User: The target is the SUEL-type lectin domain of rice beta-galactosidase 1.

Target sequence: GEAGDAVTLSCGGGHAVSSVDVASFGVGRGRCGGYEGGCESKAAYEAFTAACVGKESCTVEITGAFAGAGCLSGVLTVQATC

Starting binder sequence: GIYEFDPETGELRLIEEEEEEEGEINAQIEFRIGEDGKLYGARAEIFDKDFDISLEDIAEIILEVYEENRDKPNKQIAIVFRRPQ

Folding the sequences together gives this model.
């Protein structure tokens, strides 16, 4: 994808991502903390975990598959432990 | 443009101008909570100048998410506003 279609996570300071703690996409019925309550996205969680865990920096393309049924699209929230 | 958040003042400042980019993302916010529990590297990038979000709104988001997570050190946080499908 183009630069505006992907998100880069970077732990900085030589630290690697150890886990992805929150991955939500859209405003939904569930709450996951943070901004406006997210809609948990298993697809986003799996994508960020596969690309990022064990890496100091990773880039993940955003796809419509991240949005689940019943979730309003528009906001992706990812929180990772360094 | 790219904006840097100053945790001491709670304000965002433009630090780099960029041309608009085509893509799925309107804007993004990122920051890290360090091992000391403090907020580091907070930035916002607005890719689409027509996207209607104020700098005050962005600052509120950073502080709200930080406060909810300040007891969990060593976190990298990204919040991305994507164009509607």
């Amino acid at each position: 994808g183009e630069a505006g279609d992907a998100v880069t996570l970077s732990c900085g300071g030589g630290h690697a991502v150890s886990s992805v703690d929150v991955a939500s996409f859209g405003v939904g019925r569930g709450r996951c903390g943070g901004y406006e309550g997210g809609c948990e996205s298993k697809a986003a969680y799996e994508a960020f975990t596969a690309a990022c865990v064990g890496k100091e920096s990773c880039t993940v393309e955003i796809t419509g598959a991240f949005a689940g049924a019943g979730c309003l699209s528009g906001v992706l929230t990812v929180q990772a432990t360094c | 443009g790219i904006y840097e958040f100053d945790p001491e003042t709670g304000e965002l400042r433009l630090i780099e101008e960029e041309e608009e980019e085509e893509g799925e993302i309107n804007a993004q916010i990122e920051f890290r909570i360090g091992e000391d529990g403090k907020l580091y590297g907070a930035r916002a990038e607005i890719f689409d100048k027509d996207f209607d979000i104020s700098l005050e709104d962005i600052a509120e988001i950073i502080l709200e998410v930080y406060e909810e997570n300040r007891d969990k050190p060593n976190k990298q946080i990204a919040i991305v506003f994507r164009r509607p499908q």

Every structure and outcome here is predicted, with no binding measurements involved.

What does F47Y do in the binder?

Expert: It probably ranks worse. F47, in a binder loop, has no lasting target contact, whereas tyrosine hydrogen-bonds to the backbone of target G1 and rests against A3. Binder E24 loses its packing on target D5, but the contacts offer no clear explanation. The starting sequence remains the working design.

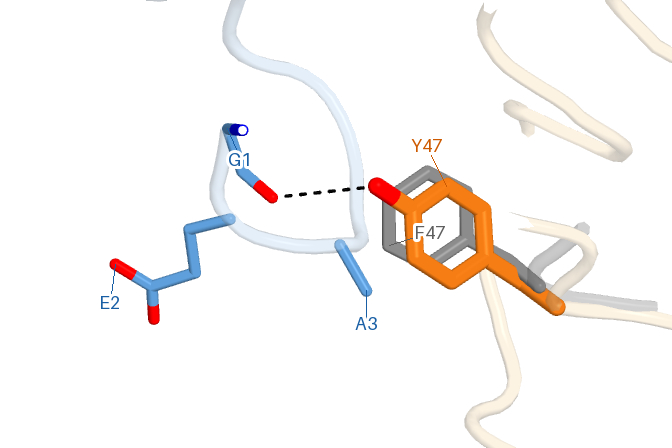
F47Y near target G1, E2 and A3, with the old side chain gray, the new one orange and target residues blue. The close-ups each come from a single predicted structure, whose polar contacts are dashed; the discussion ignores those that don't recur across predictions.

User: What about E24L?

Expert: Predicted binding is about the same, so it is not kept. In this binder loop, E24 lies against target D5, bringing like charges together. Leucine removes that pairing and keeps the packing, but loses a backbone hydrogen bond to D5, so the effects may cancel.

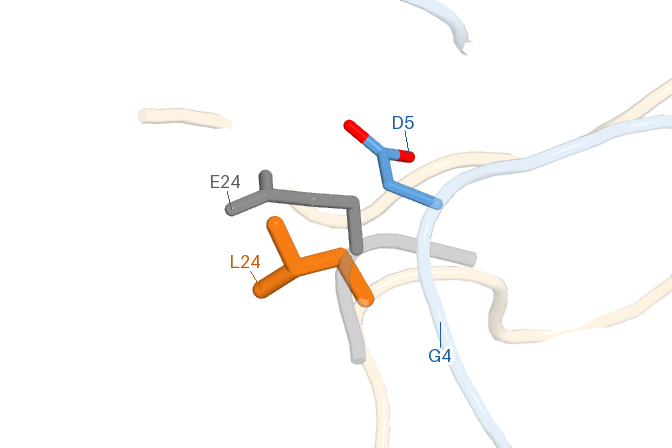
E24L beside target G4 and D5.

User: And V65R+Q76E?

Expert: The pair is expected to reduce affinity and is dropped. In the binder's helix, V65 packs against target Y35, which arginine only grazes. On the binder strand that pairs with the target, position 76 keeps its backbone bond to target A80 while its packing moves from S10 to L9. The binder also shifts, and neither mutation can be blamed alone.

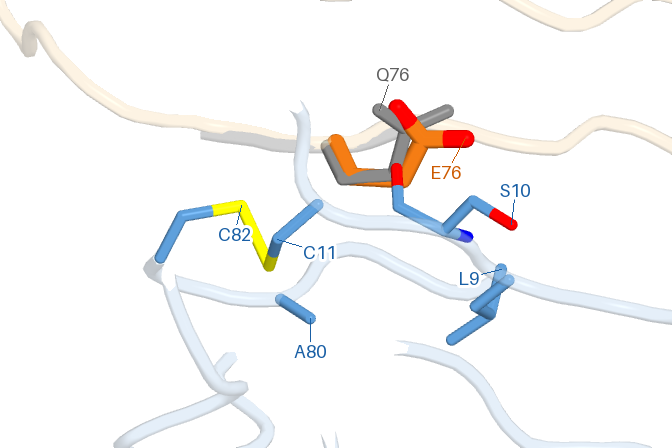
Q76E among target L9, S10, C11, A80 and C82.

User: How does G23L fare?

Expert: It ranks worse, leaving the working design unchanged. Binder G23 only brushes target D5, and with leucine there the binder cannot be placed reliably. The loop may need glycine's flexibility or small size, though that is an inference.

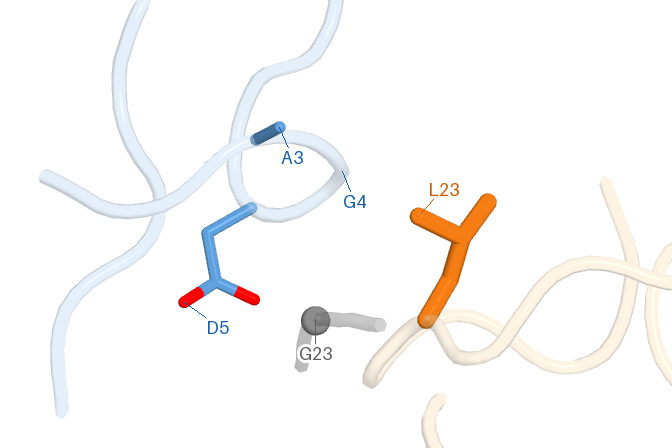
G23L near target A3, G4 and D5.

User: What happens with E24S?

Expert: The modelled interaction is essentially unchanged, and serine is not adopted. It removes the like-charge pairing with target D5, hydrogen-bonds to that residue and adds a backbone bond to target G4. Since leucine is also neutral here, relieving the repulsion appears insufficient by itself.

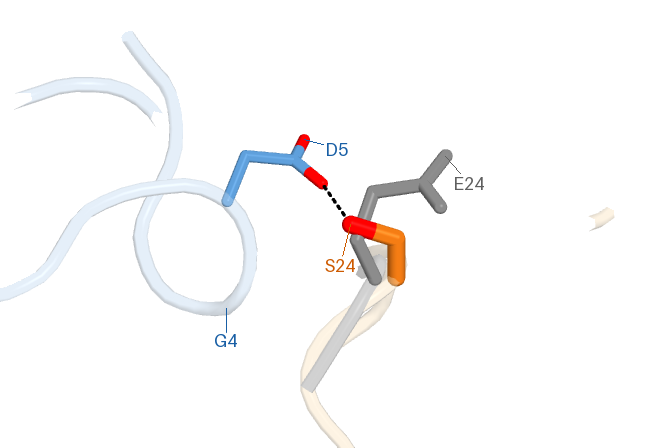
E24S alongside target G4 and D5.

User: What about I25V+Q76E+R82L?

Expert: This combination is predicted to improve binding and becomes the working design. In the loop, the smaller V25 keeps target G4 and I62 but gives up packing on D5 and A6. E76 again moves from target S10 to L9. Farther along the pairing strand, L82 retains arginine's contacts with target F25, I62 and G74. Leucine plausibly suits that nonpolar patch better than a charged side chain, but no mutation's share is isolated.

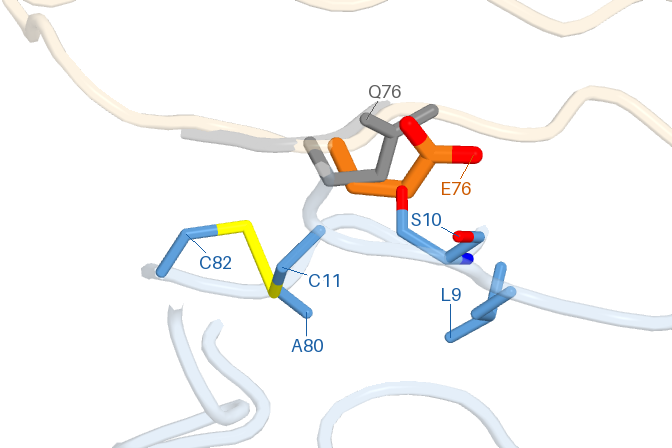
Q76E with target L9, S10, C11, A80 and C82.

User: What does Q28Y+I79M do?

Expert: The modelled interaction gets much weaker, so both are discarded. On another binder strand, Q28 skims target A6 and V7, while tyrosine presses on V7 and bonds to the backbone of T8. Binder position 79 stays marginal to the interface. Elsewhere, binder V25 loses target G4 and binder R32 loses target C11, suggesting that the new side chains disturb the surrounding fit.

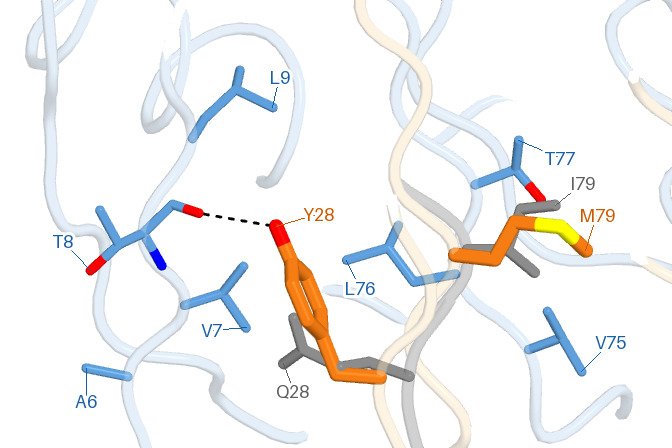
Q28Y+I79M near target A6 to L9 and V75 to T77.

User: And E68N+E76I?

Expert: It ranks about level, and the working design stands. Helix position 68 has no persistent target contact either way. Isoleucine at 76 extends the packing from target L9 to S10, C11 and C82, but binder V25 loses target G4 and I62, perhaps offsetting the gain.

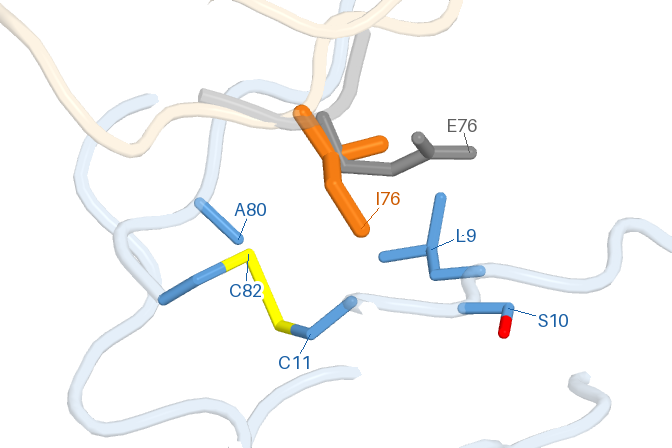
E76I among target L9, S10, C11, A80 and C82.

User: How about V25I+Q28K+E76Q?

Expert: Expected affinity hardly changes, so this design is set aside. I25 regains target D5 and A6, K28 bonds to the backbone of target A6, and Q76 stays against target L9. Positions 25 and 76 revert here without an evident cost, hinting that L82 matters in the earlier gain, although K28 could be masking a loss.

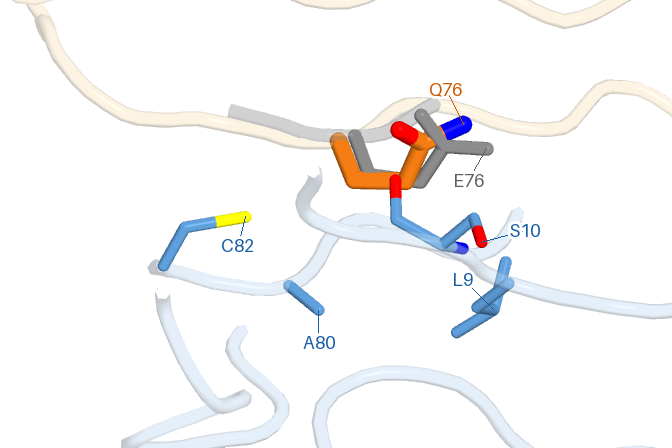
E76Q beside target L9, S10, A80 and C82.

User: What comes of E68F+I77Y+I79Y?

Expert: It is predicted to impair binding severely and is not kept. Beforehand, binder I77 lies against target Q79, I79 only skirts target V75 to T77, and E68 has no stable contact. Afterward, no reliable arrangement of the complex emerges. Bulky rings may disrupt the strand pairing, but there are no dependable contacts to show it.

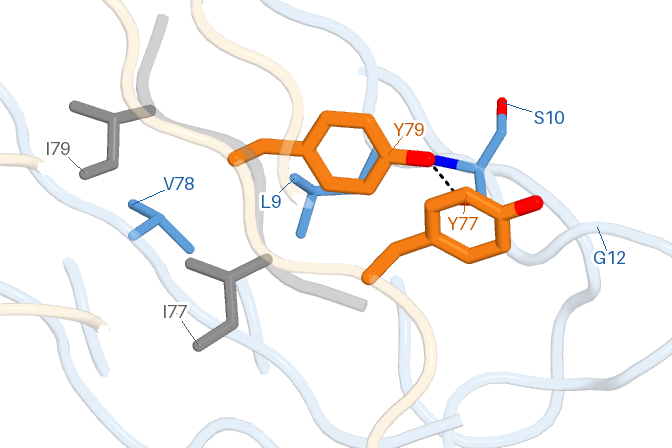
I77Y+I79Y near target L9, S10, G12 and V78, with the old binder laid onto the new pose.

User: What about I61F?

Expert: The ranking is much the same, so I61 stays. This helix position trades packing on target R31 for C32 and Y35, and binder V65 also meets Y35. The ring seems to be accommodated, yet the added contact brings no predicted advantage.

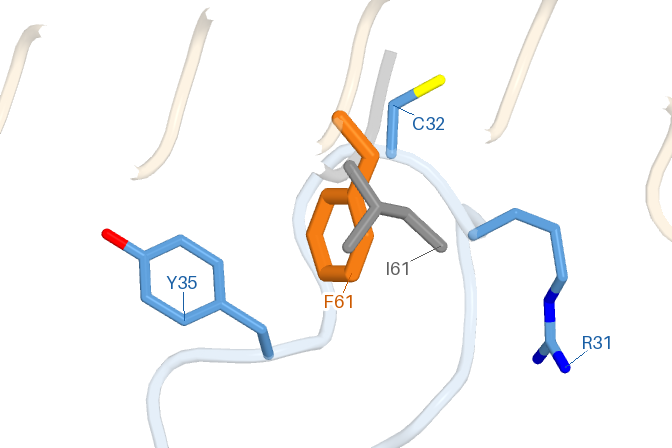
I61F beside target R31, C32 and Y35.

User: And E24L+I53M?

Expert: Together they are expected to enhance affinity slightly, giving a new working design. Position 24 keeps its backbone bond to target D5, loses the one to G4, and moves its packing from I62 to T63. Binder loop position 53 makes no sustained target contact before or after. E24L alone is neutral in the starting design, so the gain could reflect M53, the changed background or both.

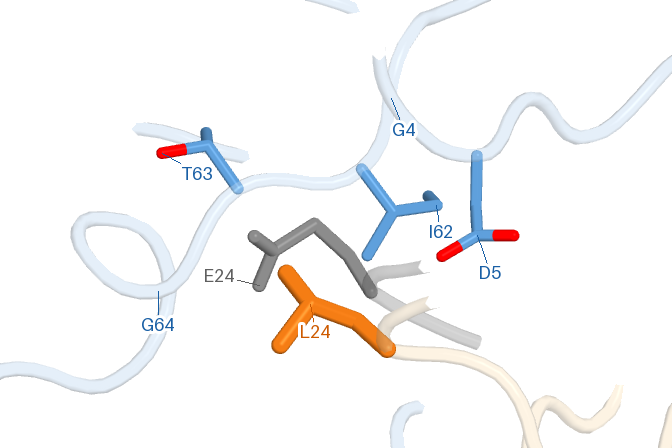
E24L with target G4, D5, I62, T63 and G64.

User: What does E30S+I77H do?

Expert: Predicted binding holds steady, and neither mutation is carried forward. Binder strand residue E30 lightly touches target V7 and T8, and the shorter serine has no regular contact. Histidine at 77 sits against target Q79 as isoleucine does, suggesting that this position tolerates some polarity.

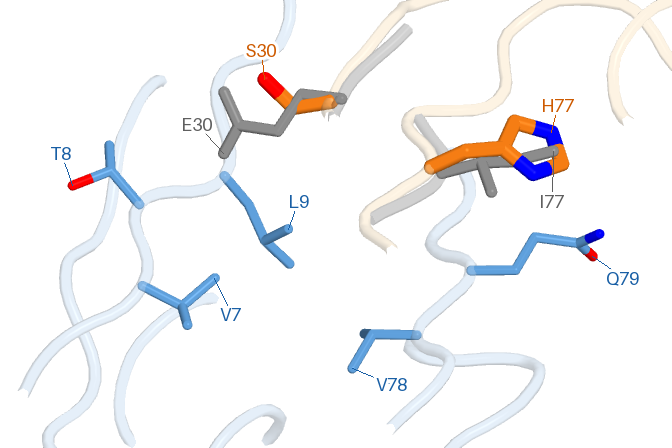
E30S+I77H near target V7, T8, L9, V78 and Q79.

User: How does E30S+I61V+E64I fare?

Expert: The modelled interaction gets weaker, and the design is dropped. S30 again lacks contact. In the helix, glancing contacts become closer packing, with V61 on target C32 and Y35 and I64 on target R31. Binder V25, however, loses target I62. That loss, or removing a negative charge near R31, might outweigh the new packing.

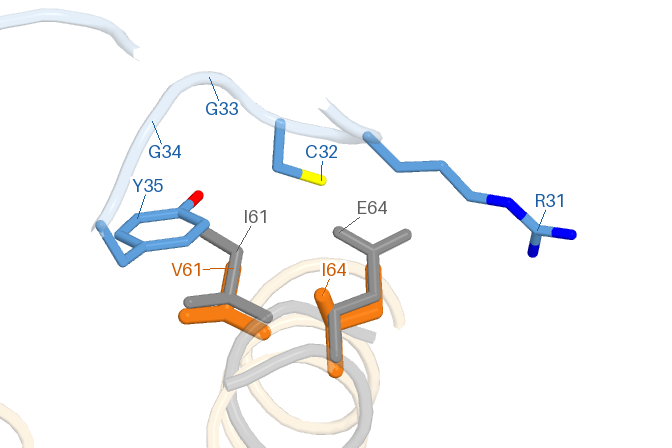
I61V+E64I along target R31 to Y35.

User: What about G23L+L24H?

Expert: The pair is predicted to impair binding, so the working design stays. Where glycine makes little contact, L23 lies against target E2 and D5 and bonds to the backbone of G1. H24 loses leucine's packing on target T63. The binder shifts, with V25 leaving target I62 and E76 leaving target L9. Both designs containing G23L rank worse, which supports keeping glycine.

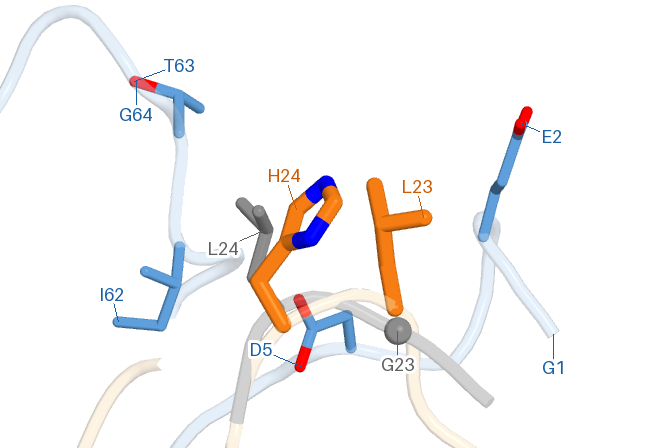
G23L+L24H near target G1, E2, D5, I62 and T63.

User: And Q28K alone?

Expert: It ranks slightly better and joins the working design. Glutamine only grazes target A6 and V7, whereas lysine's long, flexible side chain can donate a hydrogen bond to the A6 backbone. Binder E68 also engages target R29, while binder V65 leaves target Y35. The same A6 bond appears in the neutral V25I+Q28K+E76Q design, consistent with a small benefit.

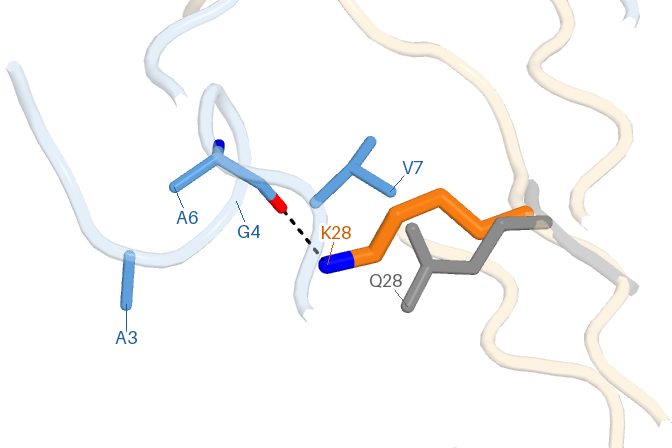
Q28K beside target A3, G4, A6 and V7.

User: What happens with V80L?

Expert: It is expected to reduce affinity, so valine stays. On the pairing strand, V80 rests on target V7 and bonds to the backbone of L76. Leucine keeps both and adds packing on target I62 and L76. However, binder E21 and V25 lose contacts with target G4, and K28's bond moves from target A6 to T8. The larger side chain may be displacing this stretch of the target.

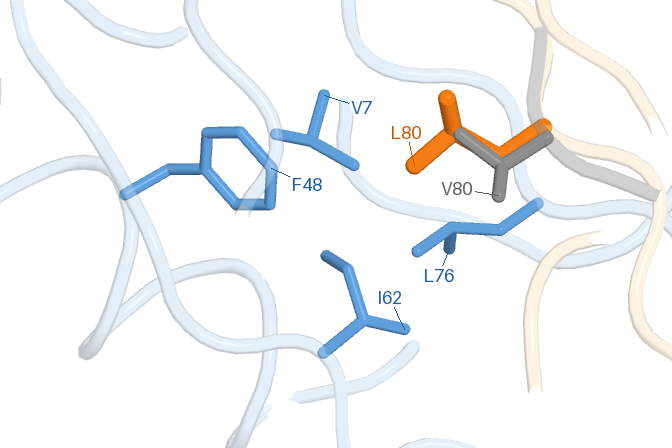
V80L among target V7, F48, I62 and L76.

User: Which design is best overall?

Expert: The one carrying E24L+I25V+Q28K+I53M+Q76E+R82L. It ranks far better than the start, and its interface is predicted with confidence.

Final sequence: GIYEFDPETGELRLIEEEEEEEGLVNAKIEFRIGEDGKLYGARAEIFDKDFDMSLEDIAEIILEVYEENRDKPNKEIAIVFLRPQ

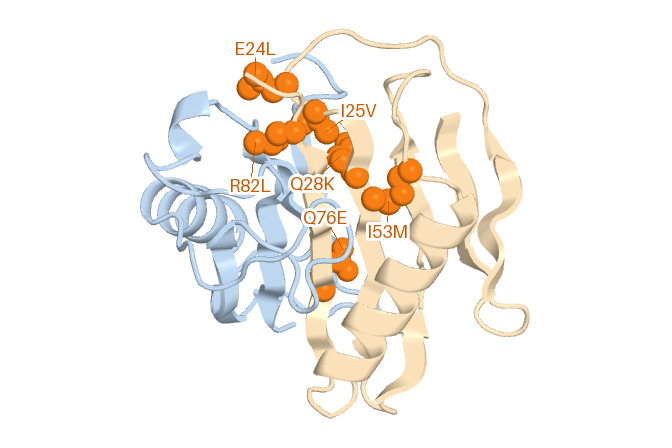
The whole final complex, with the target pale blue, the binder pale orange and side chains that differ from the start as orange spheres.

User: What does this target want from a binder?

Expert: The predictions favor an interface built on strand pairing, with the backbones of binder N74, E76, A78, V80 and L82 bonded to target C82, A80, V78, L76 and G74, respectively. Along that strand, they favor a compact valine at 80 against target V7 and probably a nonpolar residue at 82 against target F25. Binder K75 supplies a positive charge for target D21 and binder F81 covers target V75, though neither is varied. Position 76 appears tolerant, and 77 accepts isoleucine or histidine.

Beside the strand, the predictions favor glycine at binder position 23, a branched nonpolar residue at 25 against target G4 and I62, and, modestly, lysine at 28 reaching the backbone of target A6.

They disfavor leucine at 23 or 80, probably tyrosine at 47, and especially the bulky combinations Q28Y+I79M and E68F+I77Y+I79Y. Extra nonpolar packing from helix positions 61 and 64 shows no predicted benefit, and new contacts often fail to help when the loop around binder position 25 loses its own.